The site on this bis(5'-nucleosyl)-tetraphosphatase from Traorella mixes acidic side chains with exposed hydrophobic ones, across helix, loop and strand. A binder has to cover the greasy parts without stripping water from charges it cannot pair. Here the binder is a nanobody, numbered sequentially along its chain, as is the target. All structures and binding effects are model predictions, and experiments might tell a different story.

Target: MEKSCGIILYTNIERKRYYLLIKDERGKIGFPKGHIEKNETELECALRETWEETSIMPDINSKFYKQIQYRLPNGSIKHVVYYLGYFEKQVPTHQQGYEHFEYLLLTYQEAIRALTHDNTKKILLDAESYLNQGWHYSF

Starting nanobody: QVQLQESGGGLVQAGGSLRLSCAVSGIIASEVINYWYRQAPGKQRELVAIIFTRGMTIYADSAKGRFTISRDNTKNTVYLQMDNLKPEDTAVYYCNAKNRRDNYWGQGTQVTVSS

Modelled complex:
């Protein structure tokens, strides 16, 4: 079983919500995430992978926790855990030695159309719904 | 009862140094992620530094090369060494400890950097 951890990153610009998505060299668009390492908690993995891929240090909402599970082509099961994180006035870039991604800062409607996979669209819907309720996250 | 208590703030001249301490009780600091945040008057709180349970550290761009987060496990205490301080570093500094469910804050310590 493989496990990856990531963060749905959002910010506000002029009182409008935007999500930060990454696009890889194959054109696939998703959230920052990566494989959990030995002796690493899920939250630590999510923070590390996000920082490595985007240089973003988000403020994590500890109440939002979602996971998805799917079968890989080799027959093994993949688990992905997502947290929700707020950032402000940070410009995404990769850390030295890490893959160069294209970064997309998109409204919900743009992001839901841009995401490559349906399971990430579902997680984004969950995040948008959570944020619209207002009082389930801390700053 | 979990408590985080900051100390070590104060008034310092630009170019000077301060060491902030966050005494942690009720949890083991090395088993959670520890953070330093700061908030200047009229500004939003910003993340300054993170230390992970495994000892990896991450710094905001404004802190890189000047600030060092560390942890002394025998004292259950997290530190922020701040060198080459600038007036822009003036803020209330907060320590914070997070895991998946819990989010604990200290009361903050004032740092004032005079020109």
């Amino acid at each position: 079983m493989e496990k990856s951890c990531g963060i749905i990153l959002y910010t506000n610009i002029e009182r409008k919500r935007y999500y930060l998505l990454i696009k890889d060299e194959r054109g696939k668009i998703g959230f920052p995430k990566g494989h959990i390492e030995k002796n690493e908690t899920e939250l630590e993995c999510a923070l590390r992978e996000t920082w490595e891929e985007t240089s973003i240090m988000p403020d994590i909402n500890s109440k939002f926790y979602k996971q998805i599970q799917y079968r890989l082509p080799n027959g093994s099961i993949k688990h992905v855990v997502y947290y929700l994180g707020y950032f402000e006035k940070q410009v995404p870039t990769h850390q030295q030695g890490y893959e160069h991604f294209e970064y997309l800062l998109l409204t919900y409607q743009e992001a839901i159309r841009a995401l490559t996979h349906d399971n990430t669209k579902k997680i984004l819907l969950d995040a948008e719904s959570y944020l619209n309720q207002g009082w389930h996250y801390s700053f | 009862q979990v408590q985080l208590q900051e100390s070590g703030g104060g008034l310092v001249q630009a170019g000077g140094s301060l060491r902030l301490s966050c005494a942690v009780s009720g949890i083991i600091a090395s088993e959670v992620i520890n953070y330093w945040y700061r908030q200047a008057p009229g500004k939003q709180r910003e993340l300054v530094a993170i230390i992970f349970t495994r000892g990896m550290t991450i710094y905001a761009d404004s802190a890189k090369g000047r600030f060092t987060i560390s942890r002394d496990n025998t004292k259950n205490t997290v530190y922020l060494q701040m060198d080459n301080l600038k007036p822009e570093d003036t803020a209330v500094y907060y320590c914070n400890a997070k895991n998946r469910r819990d989010n604990y804050w200290g009361q903050g310590t004032q740092v004032t950097v005079s020109s």

Each candidate is built on and compared with the template, the best design so far.

What does I58W/R100D do to the starting nanobody?

Prediction: It is expected to be a stronger binder and becomes the template. In CDR2, Trp58 offers a broader surface to target Trp51 and Met57, which isoleucine also touched. In CDR3, Arg100 lay against target Tyr65, whereas Asp100 hydrogen-bonds to the backbone of target Glu42 and Leu43 and, through its own backbone, to Tyr83. A carboxylate suits the exposed amides at a helix's start, perhaps offsetting the nearby Glu42 charge. Binder Arg54 loses its salt bridges, and neither mutation can be credited alone.

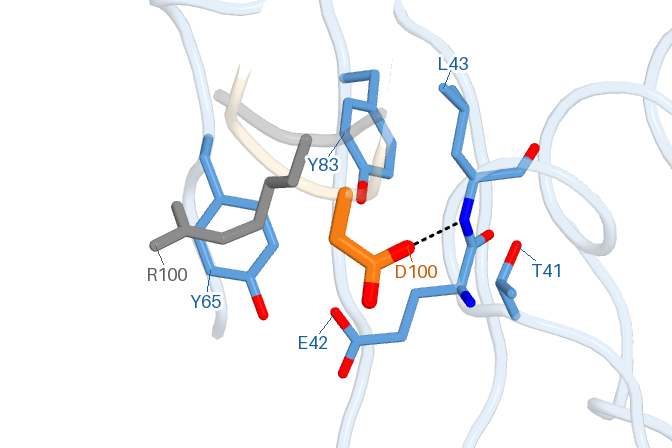
R100D is shown with target Thr41, Glu42, Leu43, Tyr65 and Tyr83, with the old side chain gray, the new one orange and the target blue. Throughout, dashed lines are the polar contacts of just the one model drawn; only those that persist from model to model count as bonds in the text.

How does N99T fare in CDR3?

Prediction: It comes out ahead in the prediction and is carried forward. Asn99 only grazes target Leu43, and Thr99 grazes Leu43 and Ser62. Such faint contacts do not explain the gain, though an effect on loop shape is possible.

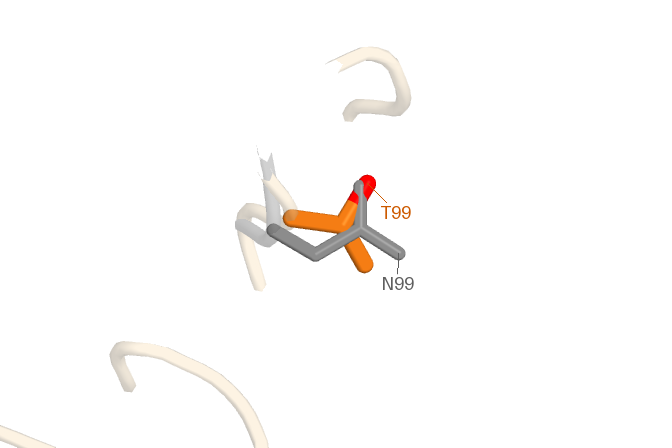
N99T is shown, with no target residue close enough to draw.

And T99D at the same position?

Prediction: This candidate underperforms in silico, so Thr99 stays. Aspartate makes the same glancing contacts with target Leu43 and Ser62. It may pay for bringing a charge toward the interface without a partner.

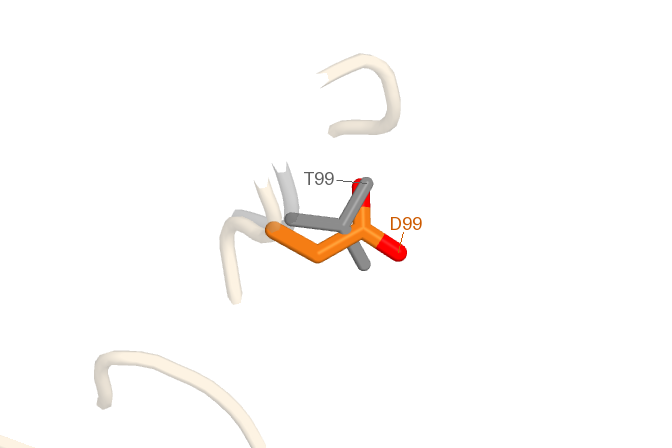
T99D is shown, with no target residue near enough to appear.

What follows from F52Y/T53R in CDR2?

Prediction: The nanobody is predicted to bind much more weakly. Phe52 rests on target Glu44 and Leu47, but Tyr52 keeps only Glu44. Arg53 trades threonine's side-chain hydrogen bond to Glu44 for a salt bridge and reaches target Asn39 and Thr41. Lost hydrophobic packing or arginine's bulk may outweigh these polar gains.

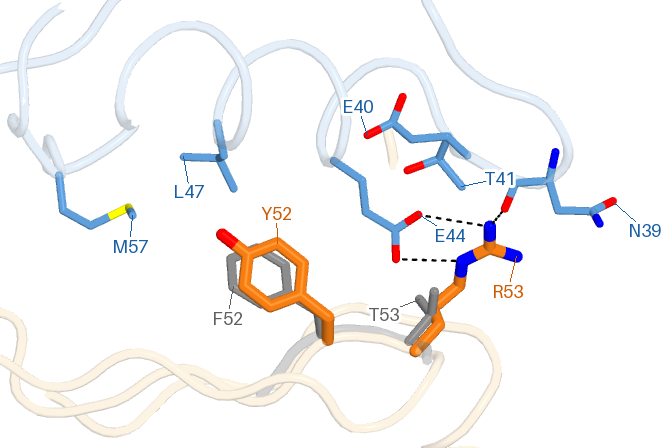
F52Y/T53R is shown with target Asn39, Glu40, Thr41, Glu44, Leu47 and Met57.

What happens with R54Y/R101Y?

Prediction: This pair is expected to reduce affinity sharply. In CDR2, Arg54 skims target Lys38 through Glu40 and Glu44, while Tyr54 lies against the two glutamates. In CDR3, Tyr101 packs against target Tyr65 as arginine did. Removing positive charge near an acidic surface could be the cost.

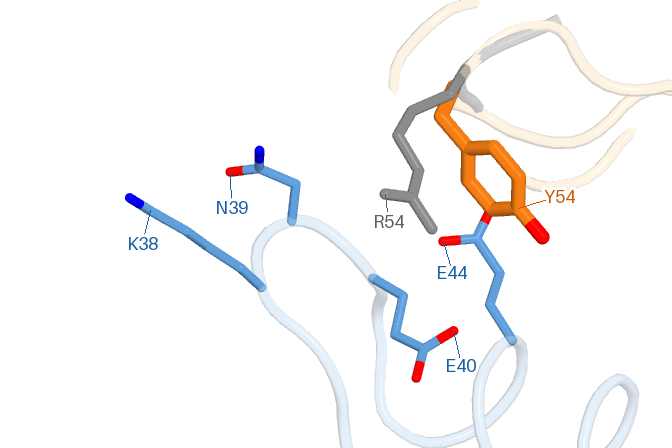
R54Y is shown with target Lys38, Asn39, Glu40 and Glu44.

Where does T53S/N103K land?

Prediction: It comes out behind in the prediction. Ser53 keeps threonine's hydrogen bonds to target Glu44 but, lacking the methyl group, loses the packing. In CDR3, Lys103 hydrogen-bonds to target Asn61, where asparagine only brushed Ile60 and Ser62. Binder Tyr37 and Lys98 also lose their hold on target Asp59 and Ile60, respectively, so looser packing may be responsible.

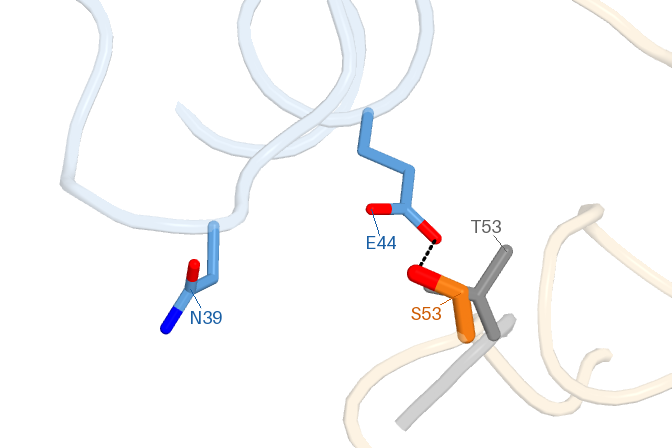
T53S is shown with target Asn39 and Glu44.

What is the effect of I33V/N103D?

Prediction: The candidate outperforms the template in silico and replaces it. Val33 in CDR1 sits on target Leu43 and Glu44, as isoleucine did, and Asp103 remains at the fringe near target Ile60 and Ser62. The unchanged contacts leave the gain unexplained, and either mutation could supply it.

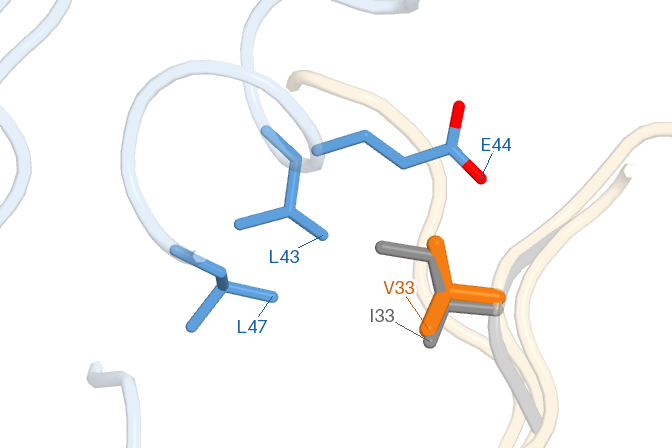
I33V is shown with target Leu43, Glu44 and Leu47.

How does W58L/D100L compare?

Prediction: It is expected to be a far weaker binder. Leu58 still meets target Trp51 and Met57, though with a smaller side chain. Leu100 gives up the hydrogen bonds to target Glu42, Leu43 and Tyr83 and lies against Tyr65. A hydrocarbon side chain cannot satisfy backbone amides, which probably contributes to the loss.

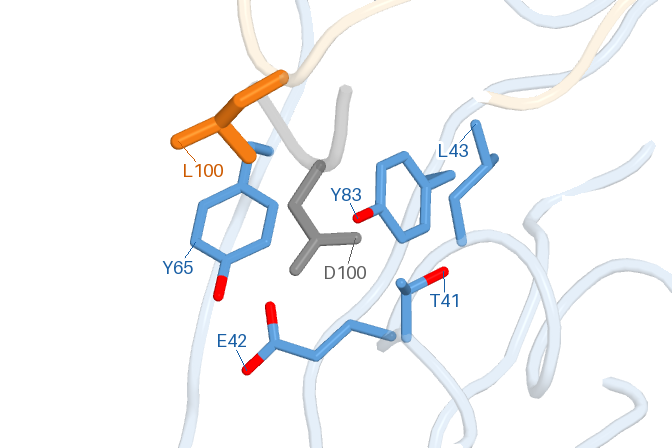
D100L is shown with target Thr41, Glu42, Leu43, Tyr65 and Tyr83.

What about W58I/D103N, restoring two starting residues?

Prediction: The result falls far behind in the prediction. Ile58 touches the same target Trp51 and Met57, and Asn103 merely brushes target Ser62. Elsewhere, binder Asp100 loses its hydrogen bond to target Glu42, and binder Lys98 leaves target Leu43. The large indole may help seat the whole nanobody, although the change at 103 could matter too.

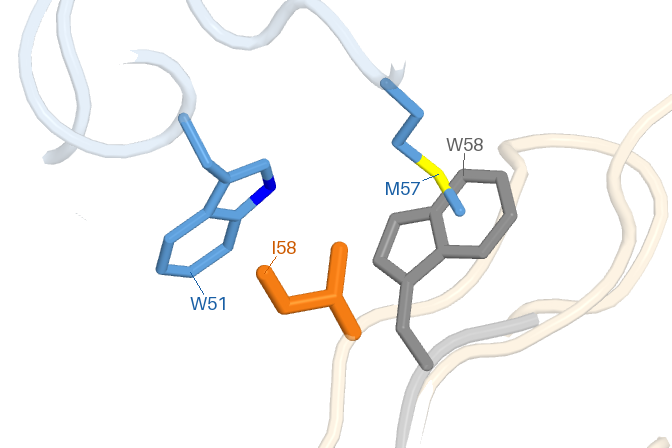
W58I is shown with target Trp51 and Met57.

How does W58Y/R101Q turn out?

Prediction: It is predicted to bind more weakly. Tyr58 keeps an aromatic ring on target Trp51 and Met57, but a smaller one. Gln101 still leans on target Tyr65, without the hydrogen bond that Arg101 makes in this template. Either difference could account for the decline.

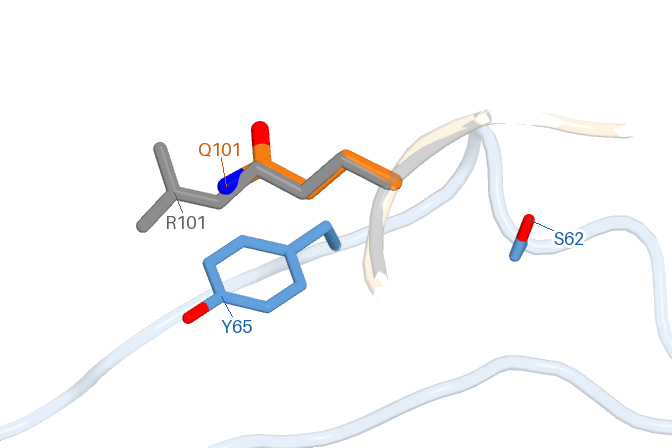
R101Q is shown with target Ser62 and Tyr65.

What does D100L/R101S do to CDR3?

Prediction: It underperforms badly in silico, and the complex cannot be placed reliably, so its new contacts are unknown. The mutations remove the aspartate that bonds to the target's Glu42 and Leu43 backbone and the arginine that holds target Tyr65. Losing both plausibly leaves the loop unanchored.

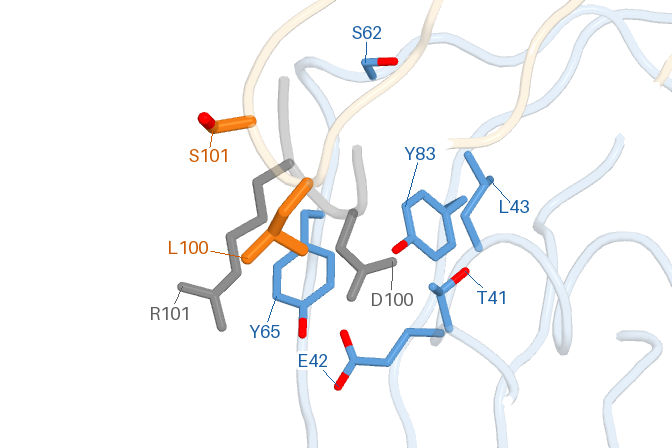
D100L/R101S is shown with target Thr41, Glu42, Leu43, Ser62, Tyr65 and Tyr83.

What comes of V33Q in CDR1?

Prediction: This single mutation is expected to reduce affinity greatly. Gln33 retains valine's contacts with target Leu43 and Glu44 and adds a hydrogen bond to target Thr41. That bond apparently cannot repay putting a longer, polar side chain where valine or isoleucine offers a hydrophobic surface.

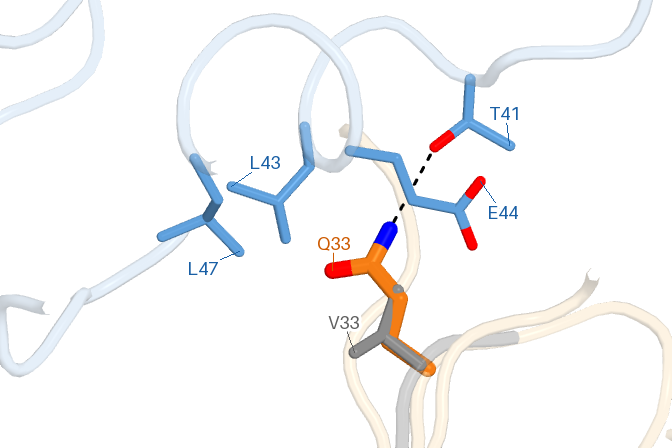
V33Q is shown with target Thr41, Leu43, Glu44 and Leu47.

How does M56K affect CDR2?

Prediction: Predicted binding is essentially unchanged, and the template keeps Met56. Neither methionine nor lysine makes lasting contact with the target here, which probably explains why the added charge matters little.

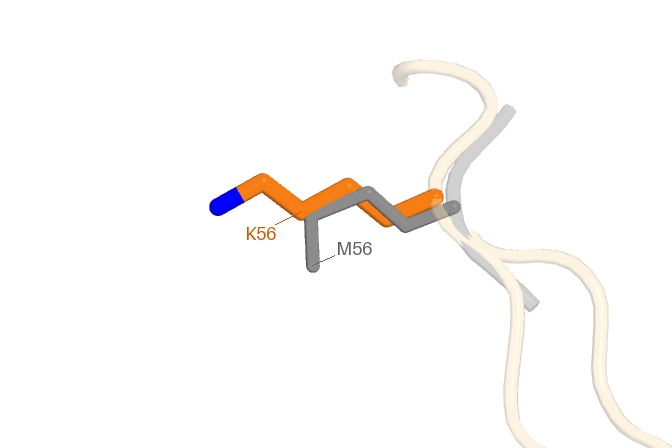
M56K is shown, with no target residue within drawing range.

And I50D/D102I?

Prediction: The candidate is predicted to bind far more weakly. Ile50 in CDR2 packs against target Met57, and Asp50 puts a charge against that same nonpolar side chain, probably at a desolvation cost. Position 102 in CDR3 only skims target Ser62 either way, though its share of the loss is unknown. Binder Val33 also slips off target Leu43.

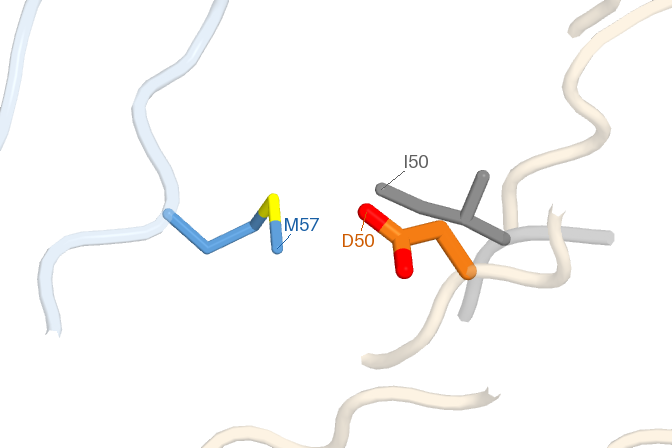
I50D is shown with target Met57.

What does K98Y bring to CDR3?

Prediction: It comes out well behind in the prediction, by a large margin. Lys98 lies against target Leu43 and Ile60, and Tyr98 keeps both while adding Ser62. The contacts alone do not explain the drop. A rigid ring may fit less well than a flexible chain, or the lost charge may matter.

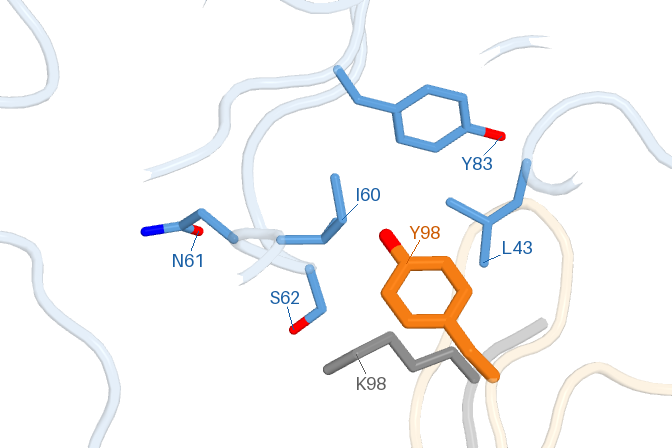
K98Y is shown with target Leu43, Ile60, Asn61, Ser62 and Tyr83.

How does T99I/R101L perform?

Prediction: It is expected to be a much weaker binder. Ile99 loses threonine's light touch on target Leu43, and Leu101 packs on target Tyr65 without arginine's hydrogen bond. Binder Asp100 also loses its bond to target Glu42, suggesting a shifted loop, for which a new salt bridge from binder Asp102 to target Lys63 does not appear to compensate.

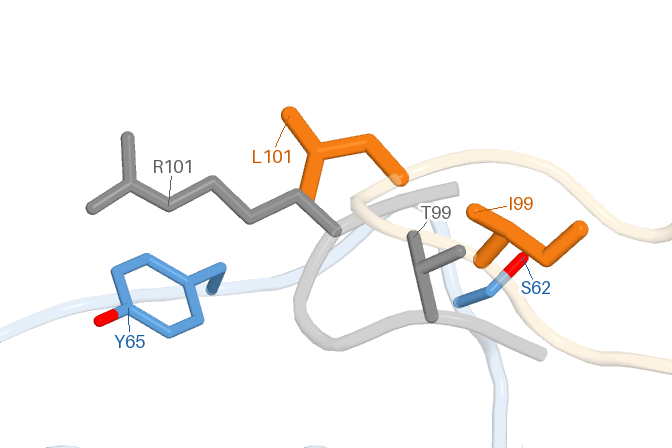
T99I/R101L is shown with target Ser62 and Tyr65.

The best design overall carries I33V/I58W/N99T/R100D/N103D. It is predicted to bind far more tightly than the starting nanobody, and its interface is modelled with confidence.

Final nanobody: QVQLQESGGGLVQAGGSLRLSCAVSGIIASEVVNYWYRQAPGKQRELVAIIFTRGMTWYADSAKGRFTISRDNTKNTVYLQMDNLKPEDTAVYYCNAKTDRDDYWGQGTQVTVSS

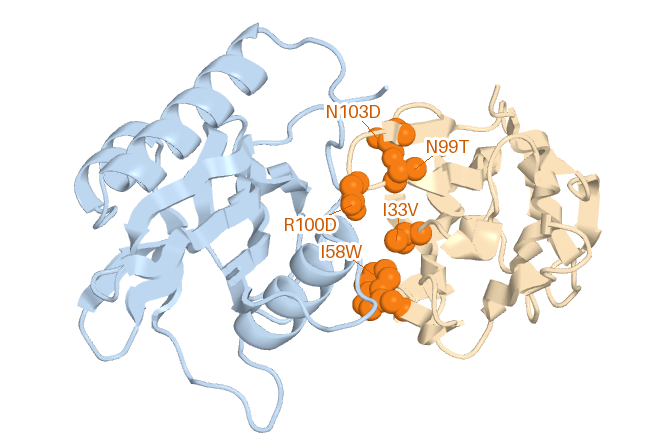
The whole final complex is shown, target pale blue and nanobody pale orange, with side chains that differ from the start as orange spheres.

What does this target want from a binder?

The predictions favor hydrophobic cover with a few well-placed polar anchors. On the binder, that means Trp58 over target Trp51 and Met57, Ile50 and framework Leu47 against Met57, Phe52 on target Glu44 and Leu47, and compact Val33 on target Leu43. Binder Thr53 hydrogen-bonds to target Glu44, while framework Tyr37 and Arg45 engage target Asp59. In CDR3, they favor flexible Lys98 along target Leu43 and Ile60, Asp100 at the backbone of target Glu42 and Leu43, and Arg101 on target Tyr65. Thr99 and Asp103 belong to the favored loop despite little contact, and position 56 tolerates lysine.

The clearest things to avoid are glutamine at binder position 33, tyrosine at 98 and aspartate at 99, each tested alone. Paired mutations also argue, less directly, against shrinking Trp58, charging position 50, or replacing Asp100 or Arg101. An extra hydrogen bond or salt bridge does not by itself ensure better predicted binding.